Scientist: How does a nanobody grip a site where greasy side chains lie among charged ones? The target is a ketosteroid isomerase-related protein from Nocardiaceae.

Target sequence: MSEMLDLADKMFGALVLGNVAVLDKIYHSDVKIWHNWDNAEQSREDNLRILSGIPTRYDEFHYDNPRCTVLEDGFLRQHVIRATIGDKTVNVPTVFRVFVDSGKVRRIEEYLDAGQLRKVFA

Starting nanobody: EVQLLESGGGEVQPGGSLRLSCAASGFVVSRSIMSWYRQAPGKQREWVSTISTKGNTEYAESVKGRFTISRDNAKNTLYLQMSSLRAEDTAVYYCARHGFFYSLPEDPNDVDVWGQGTLVTVKP

This is the structural model for those sequences.
């Protein structure tokens, strides 16, 4: 459905820029964000505050080669995180499973190899 | 081997000043988000200050205006300049390197390297 793909594009465009104003509009009021490396649930408020800091952490941060598969209750988005600090760049294959309810994001599950991403700091 | 070694702690009178140093080896300080934390006896380790890779600084409310975080890229060293010290600043101070930034500064879950700490004692 094109509305689901439009939502996905809006979400990931905002994520890469740390544009929390856009995310605030598309997130459900009690959205939960889970990451595979810490197996913990991050609250809406904590997630938005953390994402606003992405532009200060990386010189470049991009989602390359996106592929989005629409599901009955959301979507699956695959891409490669390309992150740069100084002269170091890493490329980290990533999967997002995103649950959508009534046009808003209800839950995000992100899978990536945190060890690969951490190498940008080496 | 990645290592952080703090120095510069000691005893000081209230209102006094100290400068803490954190010598880093095995990585480049300016390519990491670096923080100072402190732990008073019987208390949880608490965040003090952070400097980002781009040089932006943040401070805990309890130290704003009194402490300054900085770095010297040529010496690969992180600093904490402490002024107007109070008894409640007595703690072991730890230098920390963040691995990546997915947590709030006051949550140490992003810290992947800790120093051994340096004791600061502010006399009553």
């Amino acid at each position: 459905m094109s509305e689901m793909l439009d939502l996905a594009d809006k979400m990931f465009g905002a994520l890469v820029l740390g544009n929390v104003a856009v995310l605030d509009k598309i997130y459900h009021s009690d959205v939960k964000i889970w990451h595979n490396w810490d197996n913990a649930e991050q609250s809406r408020e904590d997630n938005l505050r953390i994402l606003s800091g992405i532009p200060t952490r990386y010189d470049e941060f991009h989602y390359d080669n996106p592929r989005c598969t629409v599901l009955e209750d959301g979507f699956l988005r695959q891409h490669v995180i390309r992150a740069t600090i100084g002269d170091k760049t890493v490329n980290v294959p990533t999967v997002f499973r995103v649950f959508v309810d009534s046009g808003k994001v209800r839950r995000i599950e992100e899978y990536l190899d945190a060890g690969q991403l951490r190498k940008v700091f080496a | 081997e990645v290592q952080l070694l703090e120095s510069g702690g000691g005893e000081v009178q209230p209102g006094g000043s100290l400068r803490l140093s954190c010598a880093a080896s095995g990585f480049v300080v300016s390519r990491s988000i670096m923080s100072w934390y402190r732990q008073a006896p019987g208390k949880q380790r608490e965040w003090v200050s952070t400097i980002s890779t781009k040089g932006n600084t943040e401070y805990a409310e309890s130290v704003k205006g009194r402490f300054t975080i900085s770095r010297d890229n040529a010496k690969n060293t992180l600093y904490l300049q402490m002024s107007s010290l109070r008894a409640e600043d007595t703690a072991v101070y730890y230098c920390a390197r963040h691995g990546f930034f997915y947590s709030l500064p006051e949550d140490p879950n992003d810290v992947d390297v800790w120093g051994q700490g340096t004791l600061v004692t502010v006399k009553p």

Colleague: It has to cover nonpolar surface without stranding charges away from water or a partner. All structures and binding effects here are computed, not measured. Numbering runs sequentially along each chain, not by an antibody scheme. Each mutant is compared with the parent, the best design so far.

Scientist: Would dropping p.Lys54Met mean missing a better binder?

Colleague: No, predicted binding declines. This CDR2 change removes a positive charge, but neither version docks reliably, so contacts can't explain the result.

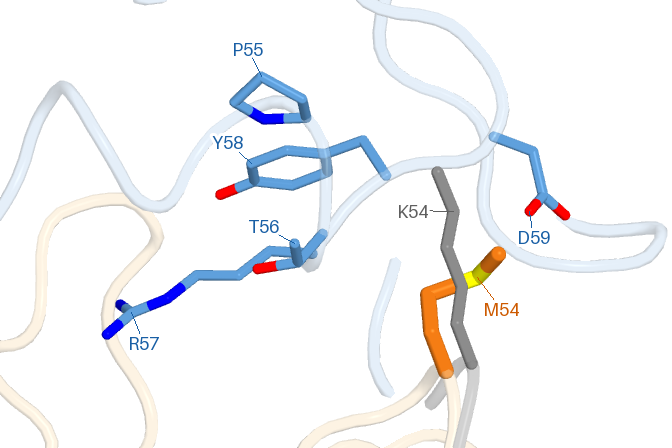
The p.Lys54Met change, old side chain gray and new orange, with target Pro55, Thr56 and Arg57 in blue. Dashes in these pictures mark polar contacts in a single prediction; some don't hold up in repeat predictions, and the text doesn't count them.

Scientist: How would you classify p.Ile33Tyr?

Colleague: Affinity-reducing, by prediction. A branched CDR1 side chain becomes a larger aromatic one, with the binding geometry uncertain for both.

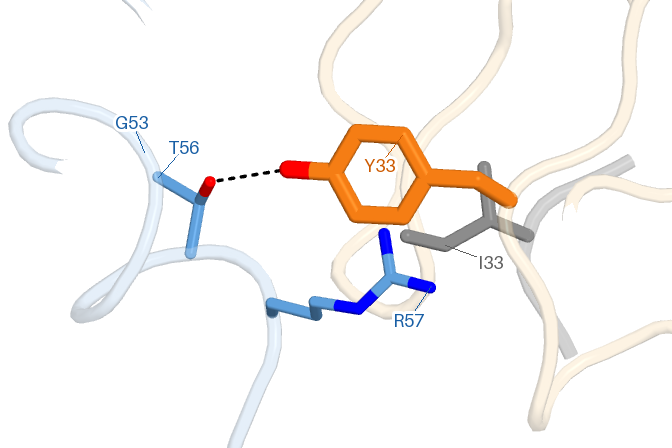
The p.Ile33Tyr change with target Gly53, Thr56 and Arg57.

Scientist: Is p.Asn56Arg better, worse or the same as the parent?

Colleague: About the same, as modelled. Adding a long, positive side chain here in CDR2 leaves the nanobody's placement unresolved.

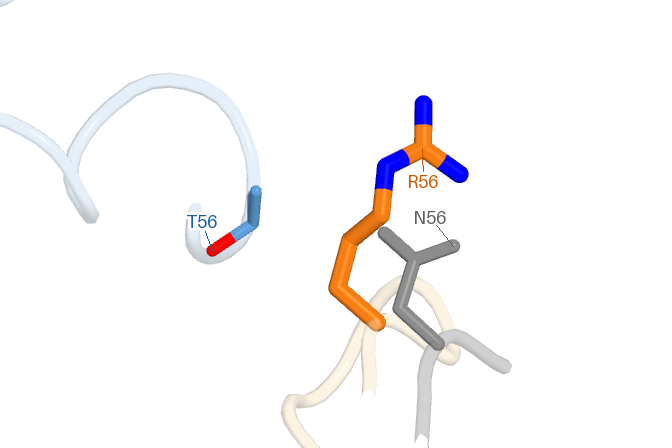
The p.Asn56Arg change with target Thr56.

Scientist: Is binding worse or better with p.Leu104Tyr?

Colleague: It's predicted to be worse. Tyrosine adds bulk and a hydroxyl to CDR3, but there is no dependable complex to interpret.

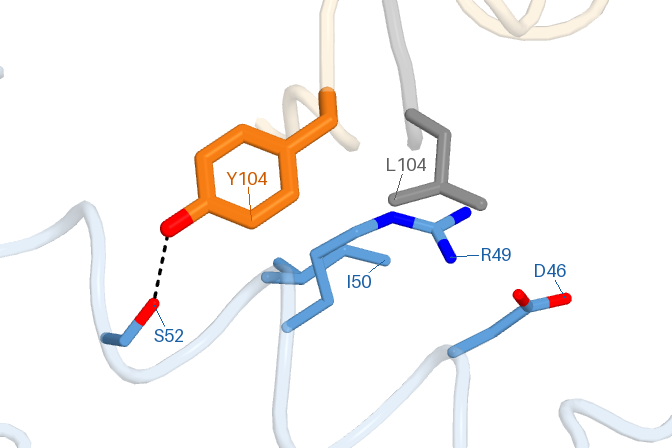
The p.Leu104Tyr change with target Asp46, Arg49 and Ile50.

Scientist: Would I lose a better binder by discarding p.Phe100Lys?

Colleague: No, computed binding falls. Trading a CDR3 ring for a charge may sacrifice useful nonpolar surface, though neither structure is certain enough to show that.

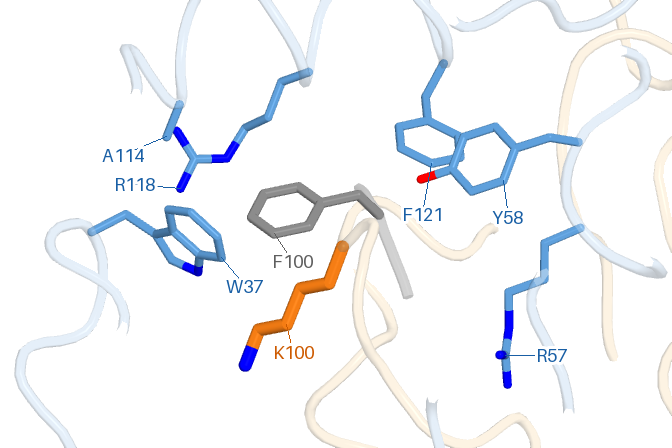
The p.Phe100Lys change with target Trp37, Ala114, Arg118 and Phe121.

Scientist: Is p.Ser103Met affinity-enhancing, affinity-reducing or neutral?

Colleague: Roughly neutral in the prediction. This mutant can be placed on the target, but its CDR3 methionine only grazes target Trp37, Asp38 and Ile50. The starting design remains the parent.

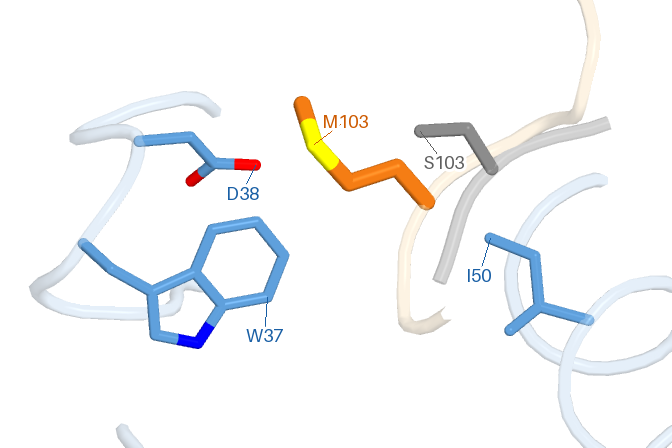
The p.Ser103Met change with target Trp37, Asp38 and Ile50.

Scientist: How does p.Asn56Phe compare with the parent?

Colleague: Its predicted binding is far better, and it becomes the parent. Where the asparagine version has no settled placement, this one docks with its new CDR2 ring against target Thr56. Since arginine brings no gain here, I infer that a flat, nonpolar face suits threonine's methyl group, and that size alone is insufficient.

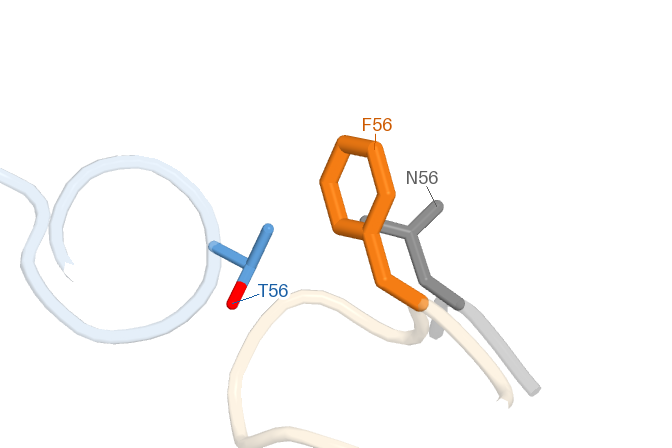
The p.Asn56Phe change with target Thr56.

Scientist: Does p.Ser52Tyr make binding worse or better?

Colleague: Worse, as computed. The CDR2 serine nestles against target Thr56 and hydrogen-bonds to its backbone. Tyrosine gives that up to lean on target Arg57, while binder Phe101 loses target Leu117. The ring probably carries its hydroxyl too far out to replace serine's.

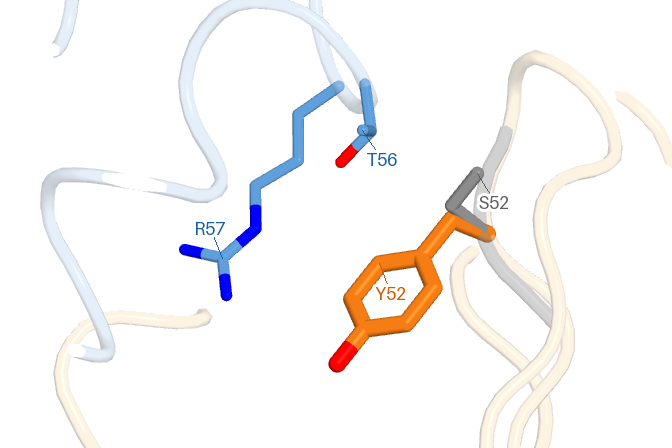
The p.Ser52Tyr change with target Thr56 and Arg57.

Scientist: If I leave out p.Ser103Pro, am I missing an improvement?

Colleague: No, predicted binding weakens. Serine only brushes target Ile50, whereas proline rests on target Arg57. Elsewhere, however, binder Thr53 loses its packing with target Phe121, and binder Glu58 loses its salt bridge to target Arg49. Constraining the backbone here may shift the whole nanobody.

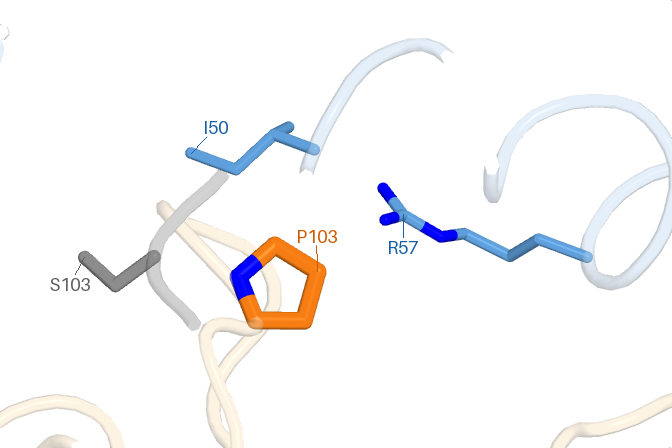
The p.Ser103Pro change, with the old binder laid onto the new pose, and target Ile50 and Arg57.

Scientist: Which class does p.Arg31Lys fall into?

Colleague: Strongly affinity-reducing, by prediction. In CDR1, arginine forms a salt bridge with target Asp87 and a hydrogen bond to the backbone of target Ile85, despite the like charge of target Lys88 nearby. Lysine keeps the charge, yet reliable docking disappears. That suggests the site needs arginine's broad, hydrogen-bonding guanidinium group.

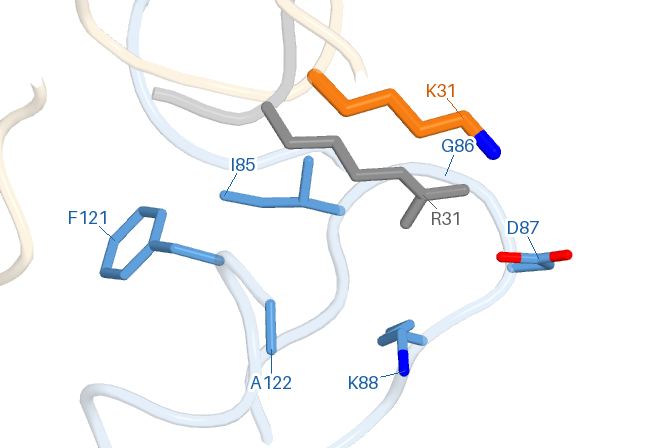
The p.Arg31Lys change with target Ile85, Asp87 and Lys88.

Scientist: With binder Phe56 in place, is p.Leu104Tyr better, worse or the same?

Colleague: Far worse, as modelled. Leucine lies against Asp46, Arg49 and Ile50 on a target helix, while the tyrosine mutant has no convincing fit. Tyrosine fares poorly in both backgrounds, perhaps because it is too bulky beside that helix.

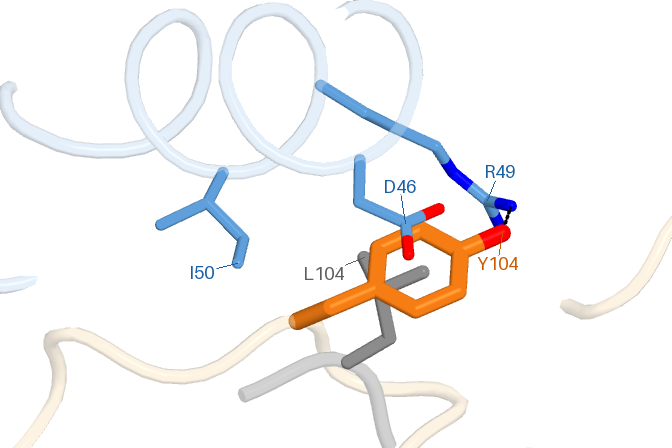
The p.Leu104Tyr change with target Asp46, Arg49 and Ile50.

Scientist: Is binding worse or better with p.Glu106Gln?

Colleague: It's expected to be much worse. The CDR3 glutamate forms a salt bridge with target Arg49, and with glutamine the docking becomes uncertain. Their shapes are so similar that the lost negative charge is the likely cause.

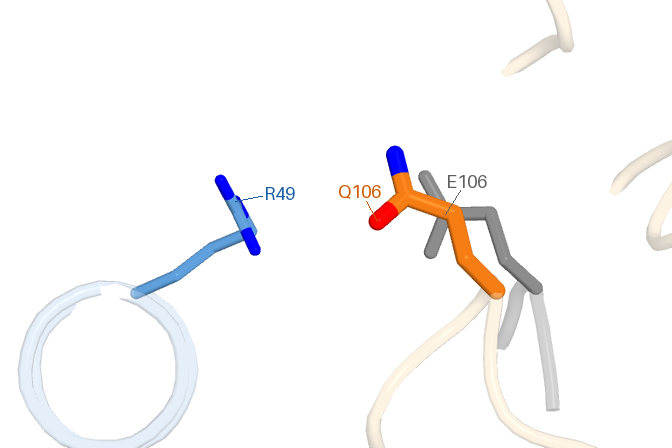
The p.Glu106Gln change with target Arg49.

Scientist: Would dropping p.Leu104Pro cost me a better binder?

Colleague: Yes, keep it as the new parent, because predicted binding improves. Proline retains the packing against target Asp46 and Ile50, though not Arg49. Meanwhile, binder Phe101 trades target Leu117 for Ile50. A compact ring may fit the helix while holding CDR3 in a useful shape.

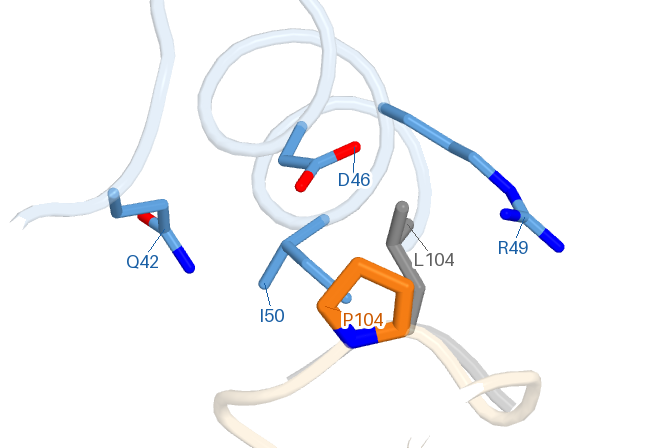
The p.Leu104Pro change with target Gln42, Asp46, Arg49 and Ile50.

Scientist: How do you classify p.Thr53Glu?

Colleague: Sharply affinity-reducing in the prediction. This CDR2 threonine hydrogen-bonds to the backbone of target Arg57 and sits against target Phe121. Glutamate leaves no trustworthy complex, plausibly because a longer, charged side chain is awkward between backbone and an aromatic ring.

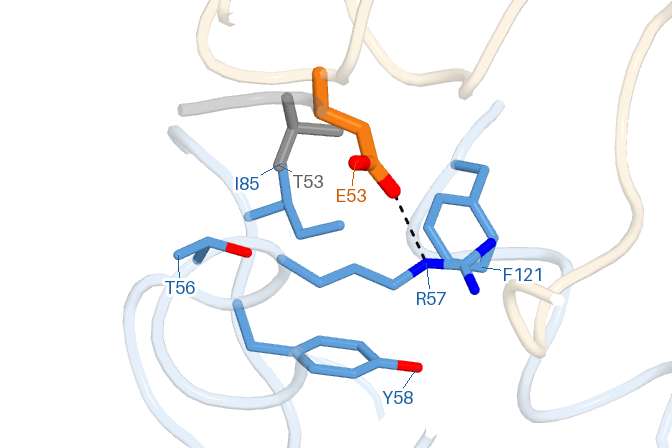
The p.Thr53Glu change with target Arg57, Tyr58 and Phe121.

Scientist: Is p.Ser52Arg better than the parent, worse or the same?

Colleague: Computed binding is far worse. Serine has its hydrogen bond and close fit with target Thr56, whereas the arginine mutant cannot be placed with confidence. Together with tyrosine's result, that suggests there is room only for a small side chain.

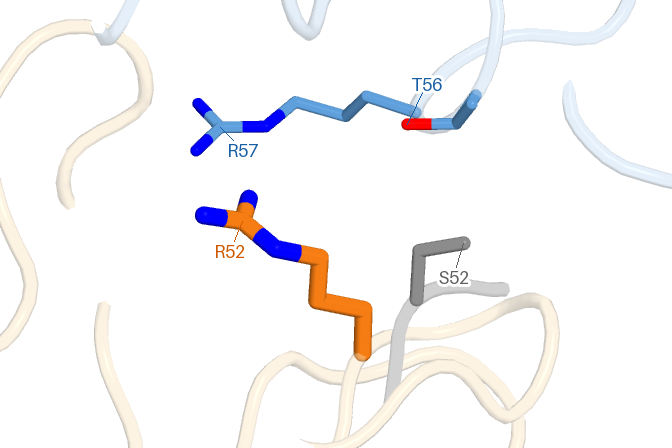
The p.Ser52Arg change with target Thr56 and Arg57.

Scientist: Does binding get worse or better with p.Ser103Thr?

Colleague: Better, by prediction, so the change is carried forward. Serine skims target Asp38 and Ile50, and threonine adds only a light touch on target Gln42. Elsewhere, binder Phe100 gains packing against target Phe121, while binder Pro105 loses target Arg49. The benefit may be indirect, with a small branched residue adjusting the loop in a way that methionine and proline, in their own backgrounds, do not.

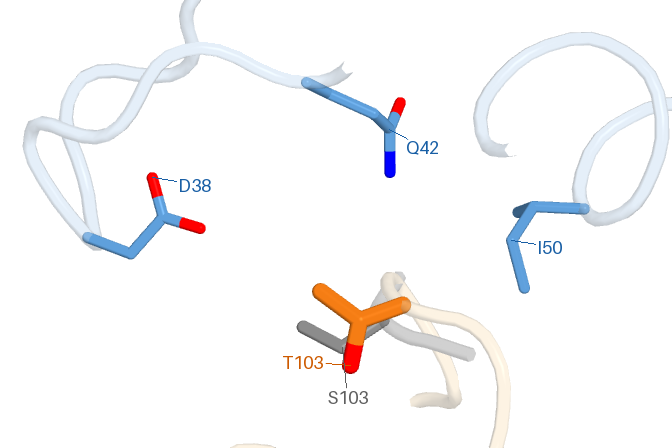
The p.Ser103Thr change with target Asp38, Gln42 and Ile50.

Scientist: Which design comes out best overall?

Colleague: The one combining p.Asn56Phe, p.Leu104Pro and p.Ser103Thr. It is predicted to bind far better than the start, with a confidently modelled interface.

Its sequence: EVQLLESGGGEVQPGGSLRLSCAASGFVVSRSIMSWYRQAPGKQREWVSTISTKGFTEYAESVKGRFTISRDNAKNTLYLQMSSLRAEDTAVYYCARHGFFYTPPEDPNDVDVWGQGTLVTVKP

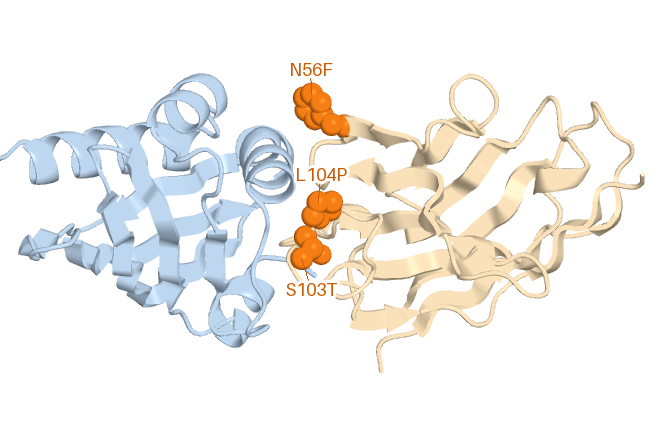
The whole final complex, target pale blue and binder pale orange, with side chains that differ from the start as orange spheres.

Scientist: So what does this target want from a binder?

Colleague: The predictions favor nonpolar packing supported by well-placed polar groups. Binder Phe56 supplies an aromatic face for target Thr56, and binder Phe100 another for target Trp37, Ala114, Leu117, Arg118 and Phe121. The binder's Ile33, Phe101 and Tyr102 extend that packing. In CDR3, a small branched residue is favored at 103 and a compact proline at 104, which in this design meets target Asp46, Arg49 and Ile50.

For polar contacts, the predictions favor short hydroxyl side chains at binder 52 and 53, plus Lys54, hydrogen-bonding to the target backbone from Pro55 to Arg57. They also favor arginine at binder 31 opposite target Asp87, and a negative charge at binder 106, which joins binder Glu58 in pairing with target Arg49.

They argue against bulk at binder 52, tyrosine at 33 or 104, glutamate at 53, methionine at 54, lysine at 100 and proline at 103. Even conservative swaps, lysine at 31 or glutamine at 106, carry a large predicted cost.